Researcher: A phenylalanine is the only aromatic residue in this helical site, on a bacterial signal transduction histidine kinase dimerisation/phosphoacceptor domain-containing protein. The binder is a nanobody, and both chains are numbered sequentially, without an antibody scheme.

The target: MKNESTESGFDELMRLSRQFTRQQQEHTAKERQREEQGKKVQGVLQGLKELTVSMAIEQLKPVATPEIMRKVSALRGQKGTEDLRKLISNLAYDLEKNIDLISTSTPGMAPLTRSMKTLNILMDLYFSLH

The starting nanobody: QVQLQESGGGLVQAGGSLRLSCAASGRTSSIKVIGWFRQAPGKEREFVTAIRWSGGSTNYADSVKGRFTISRDNAKNTAYLQMNSLKPEDTAVYYCAGSEFYLMGNVGFYAYWGQGTQVTVSS

Predicted structure:
């Protein structure tokens, strides 16, 4: 009867050690794959954002001021929308202040309509990015 | 081609409550804001409250803040006006209005109007 308990114990330890190492390598590979998939998703989302901003720029061309056009164009390279939110807030404040003055003294809505259309396009853009 | 229909008006005692509804139909995707205006006899139509359809932000006239609440149900294309702690001064015809612009506080922003519903608050 062969008693190989010392060698068998060592062999079992080595087998478990190799199994553990293999499990760690598989876990690390899965983590890398998930990270790469996440980067691909972020790339697609950034591309959709830039397309959406480009479409808004085309809608803005007939109605927006050059200053607003420059600020919206700058959004293409940004990760967030905080600058868009600030632009919207400032435009809305100015419009509501000026509308009260204009509506009491000026018949017709054409210059006001361009500014109100600009705000609509910016608000639609903001909601499309969230 | 947007149609607005108000409902829920009536007679109520001071301190009471009413809930008005404004159902929108037709090309409702163009509507950015739904608002409520009111007009008492001999007075100009005045802003009461409005809500942006996207985002849900609201604006209230000072005379109704804390007593009135506007809300919306996008699935039903309906806005609601909950009116609490009603006063005789709230007696008016209430109009639902729709705007294609995101601005809220001026009657000139609203192109679409309902027929109006009478709210009468008795002493």
């Amino acid at each position: 009867m062969k008693n190989e308990s010392t060698e068998s114990g060592f062999d079992e330890l080595m087998r478990l050690s190799r199994q553990f190492t293999r499990q760690q390598q598989e876990h690390t590979a899965k983590e890398r794959q998930r990270e790469e998939q996440g980067k691909k998703v972020q790339g697609v989302l950034q591309g959709l954002k830039e397309l959406t901003v480009s479409m808004a720029i085309e809608q803005l061309k007939p109605v927006a001021t050059p200053e607003i056009m420059r600020k919206v164009s700058a959004l293409r390279g940004q990760k967030g929308t905080e600058d868009l939110r600030k632009l919207i807030s400032n435009l809305a404040y100015d419009l509501e202040k000026n509308i009260d003055l204009i509506s009491t003294s000026t018949p017709g809505m054409a210059p006001l309509t361009r500014s109100m259309k600009t705000l609509n396009i910016l608000m639609d853009l903001y909601f499309s990015l969230h | 081609q947007v149609q607005l229909q108000e409902s829920g008006g009536g007679l109520v005692q001071a301190g009471g409550s009413l809930r008005l509804s404004c159902a929108a139909s037709g090309r409702t995707s163009s509507i950015k804001v739904i608002g409520w205006f009111r007009q008492a006899p001999g007075k100009e139509r005045e802003f009461v409250t409005a809500i942006r359809w996207s985002g849900g932000s609201t604006n209230y006239a000072d005379s109704v803040k804390g007593r009135f609440t506007i809300s919306r149900d996008n699935a039903k294309n309906t806005a609601y006006l909950q009116m609490n702690s009603l006063k005789p001064e709230d007696t008016a015809v209430y109009y639902c209005a729709g705007s294609e612009f995101y601005l809220m506080g001026n009657v000139g922003f609203y192109a679409y109007w309902g027929q109006g519903t009478q709210v009468t608050v008795s002493s």

Modeller: All structures and binding effects here are computed estimates, with no experimental test behind them. Each candidate is compared with the template, the best design so far.

Researcher: What does tyrosine do in place of the binder's Arg52, in CDR2?

Modeller: The starting design has no reliable pose, so arginine has no contacts to describe. Predicted affinity rises, and this candidate becomes the template. Tyr52 rests on the target's Met123, plausibly because a ring suits that greasy side chain better than a charge does.

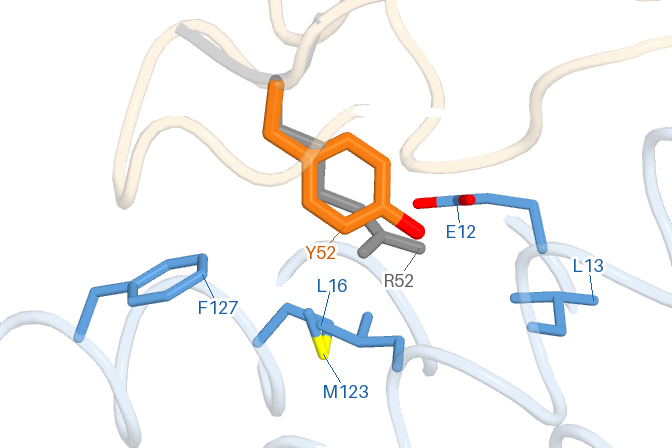
Tyrosine in place of Arg52 near target Met123 and Phe127, with the old binder laid onto the new pose, the old side chain gray, the new one orange and target residues blue. Only one of the repeated predictions is pictured each time, with dashes for its possible hydrogen bonds; some don't hold up in repeat predictions, and the text doesn't count them.

Researcher: And methionine in place of Gly108, a CDR3 residue with no consistent target contact?

Modeller: That is predicted to be neutral, so glycine stays. Met108 reaches the target's Ser103, but the pose moves and the binder's Phe109 leaves target Ile102. The gain and loss may cancel.

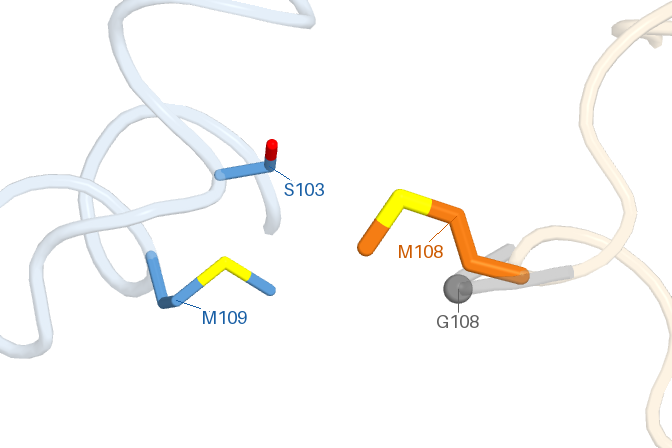
Methionine in place of Gly108, with target Ser103 and Met109.

Researcher: Phe101 in CDR3 lies against the target's Met116. How does tryptophan fare in its place?

Modeller: It is superior by the score and carries forward. Trp101 keeps Met116 and extends to target Lys117 and Asn120, so the larger ring probably helps by covering more of the helix.

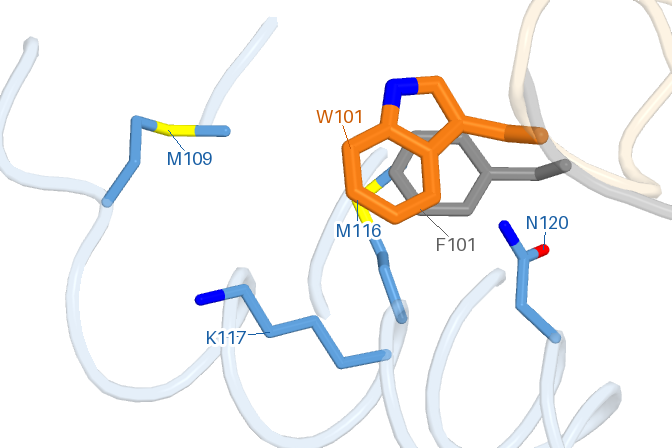
Tryptophan in place of Phe101, with target Met116, Lys117 and Asn120.

Researcher: What about lysine in place of Asn106 together with leucine in place of Phe109, both in CDR3? The asparagine grazes target Ile99 and Ser103, and the phenylalanine sits on Ile99.

Modeller: The pair is predicted to be beneficial and joins the template. In an adjusted pose, both new residues contact Ile99, and Lys106 forms a salt bridge with the target's Asp100. Lysine's hydrocarbon stem and charged tip seem well matched to those neighbours, but neither swap can be credited separately.

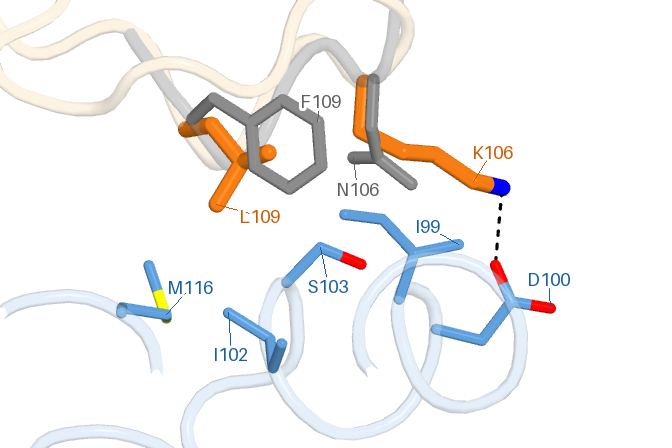
Lysine in place of Asn106 and leucine in place of Phe109, with target Ile99, Asp100 and Met116.

Researcher: Suppose phenylalanine returns in place of Trp101, which touches target Met116, Lys117 and Asn120.

Modeller: Predicted affinity falls, and tryptophan remains. The pose changes, and the smaller ring holds Met116 and Lys117 but misses Asn120. That fits the earlier comparison between these two rings.

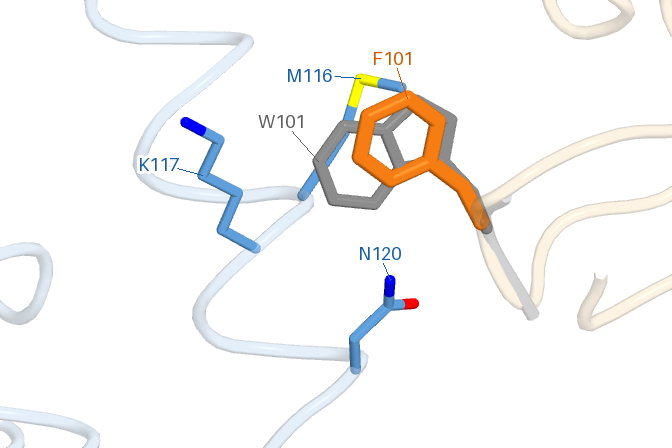
Phenylalanine in place of Trp101 near target Met116, Lys117 and Asn120, with the old binder laid onto the new pose.

Researcher: Gly108 now brushes the target's Ser103. What happens with glutamine in its place?

Modeller: Predicted affinity rises, giving a new template. Gln108 itself only skims target Ile99. Elsewhere, the binder's Leu103 exchanges target Met116 for Ala92, Lys106 gains Glu96, and Leu109 gains Met116. The benefit may come from the way the whole loop settles.

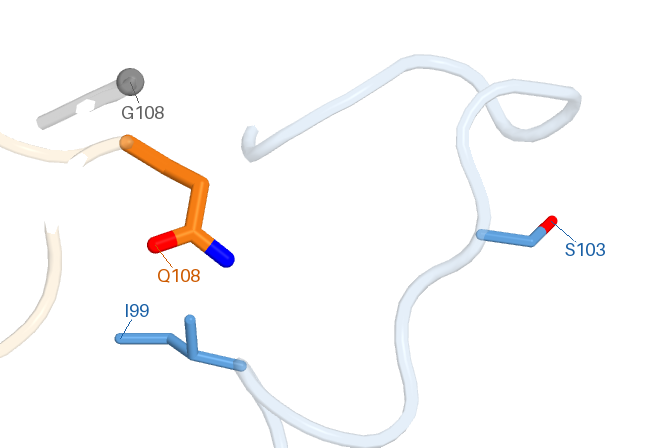
Glutamine in place of Gly108, with target Ile99 and Ser103.

Researcher: Tyr102 in CDR3 touches target Leu119, Asn120, Met123, Asp124 and Phe127, with a backbone hydrogen bond to Asn120 and another hydrogen bond to Asp124. And with tryptophan in its place?

Modeller: That candidate is inferior by the score, so tyrosine stays. Trp102 preserves both hydrogen bonds but no longer packs against Leu119 or Asp124. The bulkier ring apparently fits this spot less closely.

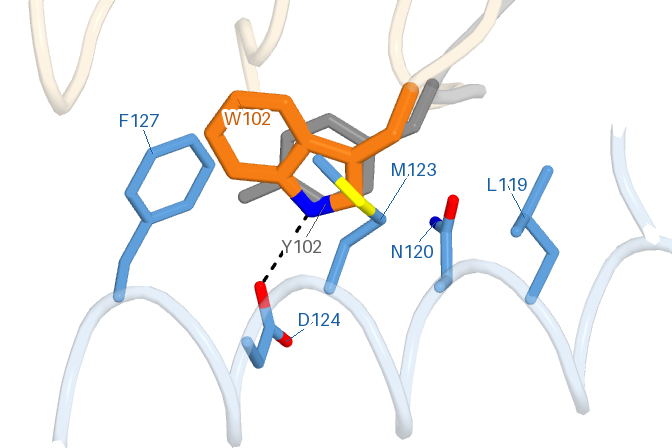
Tryptophan in place of Tyr102, with target Leu119, Asn120, Met123, Asp124 and Phe127.

Researcher: Take arginine in place of Ser54 in CDR2, plus valine in place of Trp101. The serine meets target Phe127, while the tryptophan spans Met116, Lys117 and Asn120.

Modeller: Together they are predicted to be beneficial, and both are kept. Arg54 stays against Phe127 and adds a salt bridge to the target's Asp124, while Val101 touches only Met116. The new charge pair might outweigh the lost coverage, or valine might suit the loop; this candidate cannot separate the two.

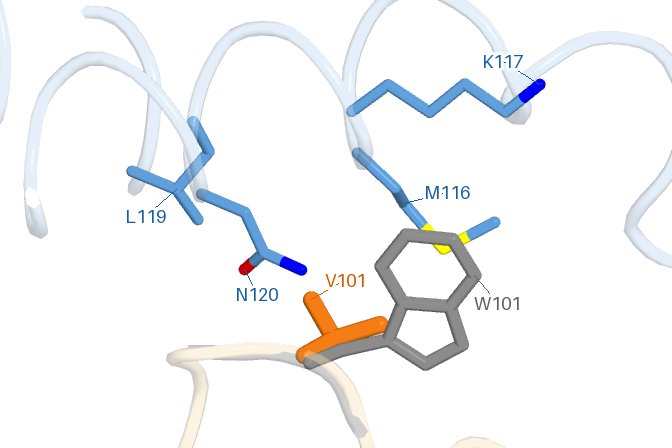
Valine in place of Trp101, with target Met116, Lys117, Leu119 and Asn120.

Researcher: Val101 leans on target Met116. Does threonine in its place change anything?

Modeller: The swap is predicted to be deleterious and is dropped. The pose moves, leaving Thr101 in only faint contact with target Met116, Leu119 and Asn120. Threonine has nearly valine's shape but trades a methyl for a hydroxyl, which suggests this position prefers a nonpolar surface.

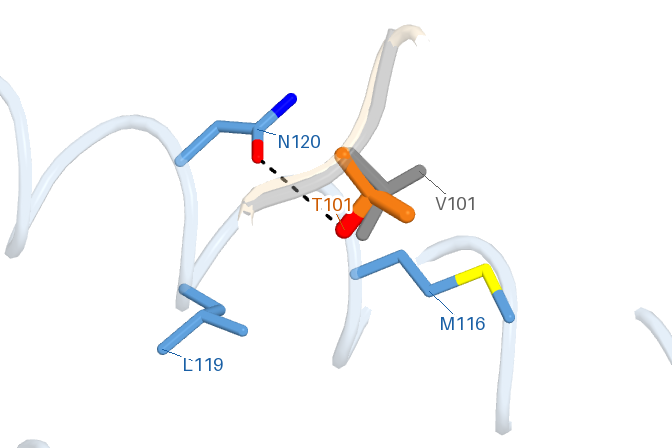
Threonine in place of Val101, with target Met116, Leu119 and Asn120.

Researcher: How about tryptophan in place of Lys32 in CDR1, with isoleucine in place of Val101? The lysine touches target Asn120 and pairs with Asp124, and the valine touches Met116.

Modeller: Predicted affinity falls sharply, and neither swap is kept. No trustworthy pose emerges, so contacts cannot explain it. Added bulk could crowd the interface, but either swap might be responsible.

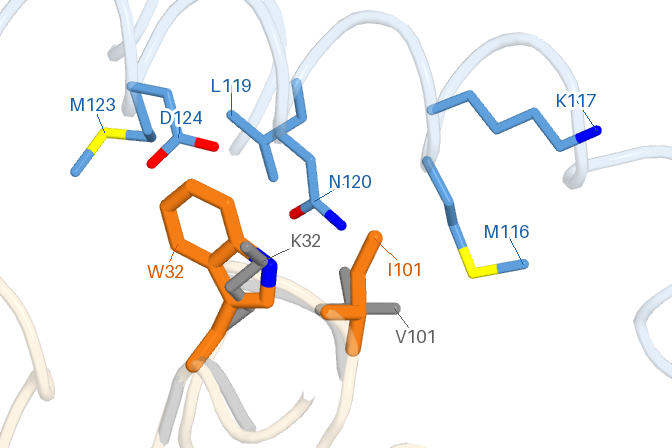
Isoleucine in place of Val101 and tryptophan in place of Lys32 near target Met116, Asn120 and Asp124, with the variant laid onto the earlier design's pose.

Researcher: The binder's Leu103, in CDR3, nestles among target Ala92, Leu95, Glu96 and Leu119. What of isoleucine in its place?

Modeller: The two are about level by the score, and leucine stays. Ile103 retains all those partners except Ala92, so a similar branched hydrocarbon seems to do much the same job.

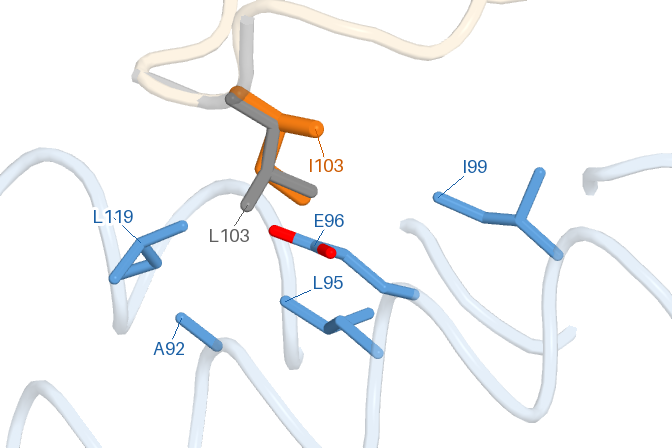
Isoleucine in place of Leu103, with target Ala92, Leu95, Glu96 and Leu119.

Researcher: And proline in place of Leu103, starting from those same contacts?

Modeller: It is far inferior by the score and is discarded. Pro103 makes no lasting contact, and the pose changes, although the binder's Val101 picks up target Asn120. Proline is short and restricts the backbone, so it probably cannot reach the patch that leucine and isoleucine cover.

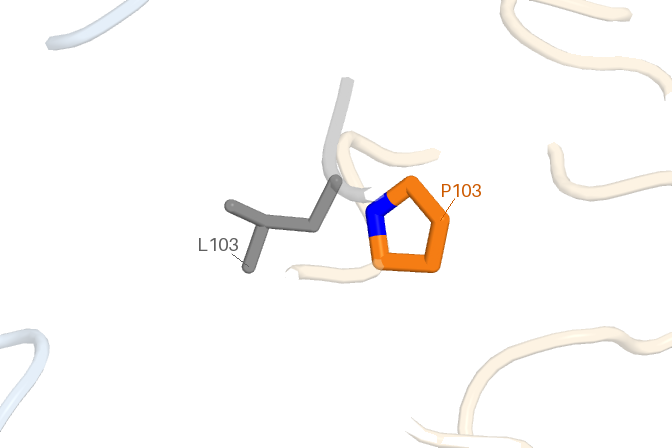
Proline in place of Leu103, with the old binder laid onto the new pose and no target residue close enough to draw.

Researcher: Consider asparagine in place of Val101 and threonine in place of Lys106. The valine contacts target Met116, and the lysine lies along Glu96 and Ile99 while pairing with Asp100.

Modeller: The combination is predicted to be strongly deleterious, so the template stands. Asn101 just grazes Met116 and Asn120, and Thr106 keeps only Ile99. As the pose moves, the binder's Tyr52 loses target Phe127 and its Leu103 loses Leu95. Losing nonpolar packing and losing the salt bridge could both contribute.

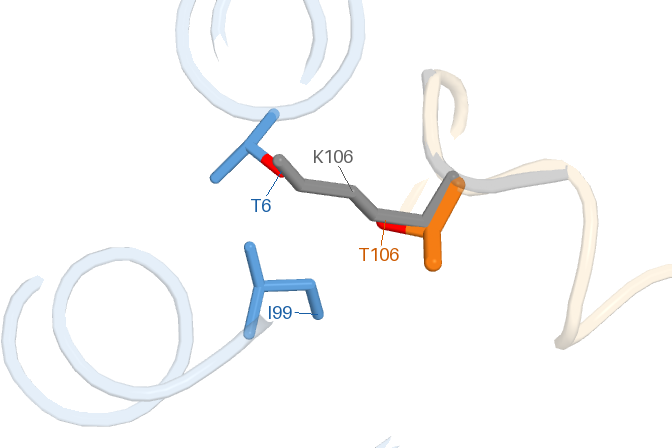
Threonine in place of Lys106 near target Thr6 and Ile99, with the old binder laid onto the new pose.

Researcher: What follows from histidine in place of Lys32, which has its contact with target Asn120 and its salt bridge to Asp124?

Modeller: Predicted affinity is essentially unchanged, and lysine is retained. His32 touches Asn120 without the salt bridge. That bridge looks dispensable, perhaps because the binder's Arg54 also pairs with Asp124.

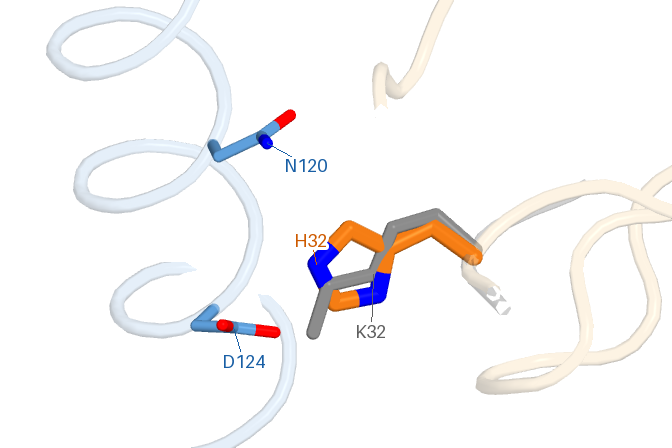
Histidine in place of Lys32, with target Asn120 and Asp124.

Researcher: Tyr52 sits against target Met123 and Phe127. How does isoleucine compare in its place?

Modeller: It is predicted to be neutral, leaving tyrosine in the template. Ile52 touches only Phe127, and the binder's Lys32 loses its bridge to Asp124. The contacts don't explain why this costs so little, but a ring appears to be optional here.

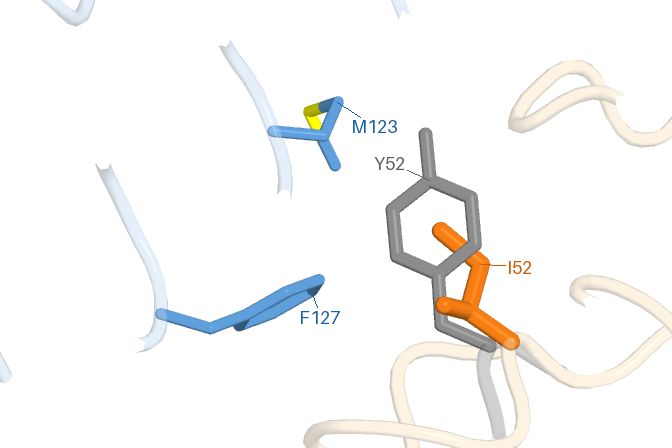
Isoleucine in place of Tyr52, with target Met123 and Phe127.

Researcher: What about proline in place of Leu103 with lysine in place of Leu109? The first leucine contacts target Ala92, Leu95, Glu96 and Leu119, and the second contacts Ile99 and Met109.

Modeller: Predicted affinity falls steeply, and the pair is set aside. There is no dependable pose to inspect. A charge beside Ile99 and Met109 could be unfavorable, but proline alone is already very costly, so lysine's share is unknown.

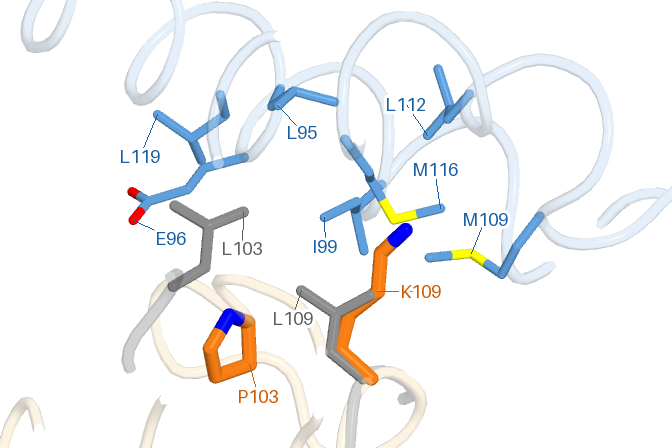
Proline in place of Leu103 and lysine in place of Leu109 near target Leu95, Ile99, Met109 and Leu119, with the variant laid onto the earlier design's pose.

Researcher: And tryptophan in place of Tyr52, which contacts target Met123 and Phe127?

Modeller: By the score it is inferior, and tyrosine stays. Trp52 keeps both partners, but the binder's Tyr102 stops packing against target Asp124. The larger ring may disturb that neighbour in a way tyrosine and isoleucine do not.

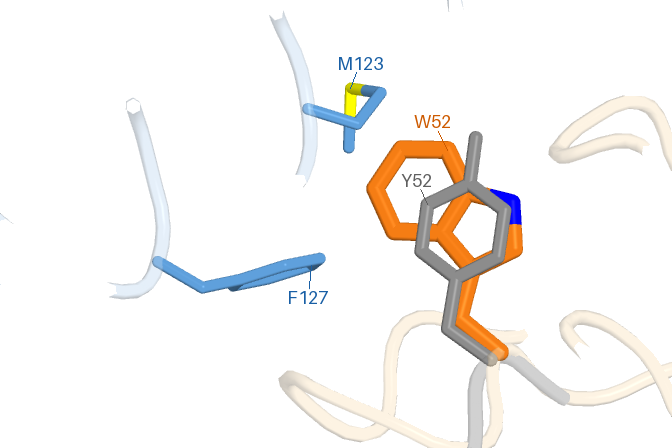
Tryptophan in place of Tyr52, with target Met123 and Phe127.

Researcher: Take histidine in place of Gly55 in CDR2, with phenylalanine in place of Lys106. The glycine hardly reaches target Phe127, while the lysine contacts Glu96 and Ile99 and bridges to Asp100.

Modeller: These swaps are predicted to be deleterious, and neither carries forward. In a changed pose, His55 meets Phe127 while the binder's Arg54 loses it. Phe106 keeps Glu96 and Ile99 but cannot form the salt bridge. Either loss might account for the drop.

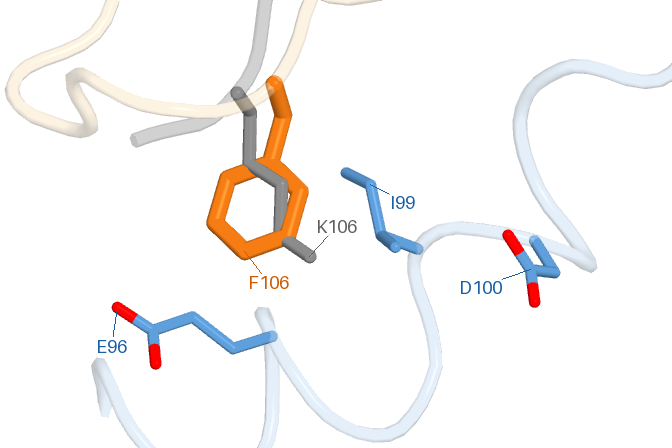
Phenylalanine in place of Lys106, with target Glu96, Ile99 and Asp100.

Researcher: Which design comes out best overall?

Modeller: The one carrying Tyr52, Arg54, Val101, Lys106, Gln108 and Leu109. Its predicted affinity is far above that of the start, and its interface is modelled with confidence.

Its sequence: QVQLQESGGGLVQAGGSLRLSCAASGRTSSIKVIGWFRQAPGKEREFVTAIYWRGGSTNYADSVKGRFTISRDNAKNTAYLQMNSLKPEDTAVYYCAGSEVYLMGKVQLYAYWGQGTQVTVSS

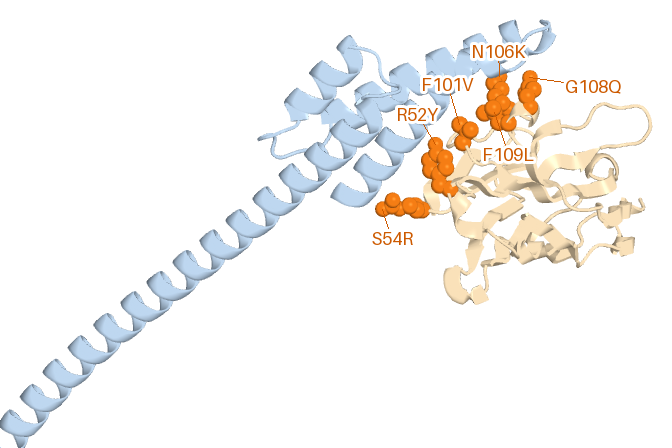
The final complex, with the target pale blue, the binder pale orange and side chains that differ from the start as orange spheres.

Researcher: So what does this target want from a binder?

Modeller: The predictions favor nonpolar packing along its helices, with positive charges beside its aspartates. CDR3 carries most of the interface. It does best with tyrosine at 102, against target Met123 and Phe127 and hydrogen-bonded to Asn120 and Asp124, and with leucine or isoleucine at 103, against Leu95 and Leu119. The backbone of the binder's Glu100 also bonds to Asn120. Position 101 favors a nonpolar side chain on target Met116, while Leu109 covers Ile99 and Met109, and Gln108 ends up hydrogen-bonded to target Ser103.

In CDR2, tyrosine or isoleucine serves at 52, beside target Phe127. The favored charges are Arg54 facing Asp124 and Lys106 facing Asp100, though neither is tested alone, and position 32 accepts lysine or histidine. The predictions argue against proline at 103, polar residues at 101, and tryptophan at 52 or 102.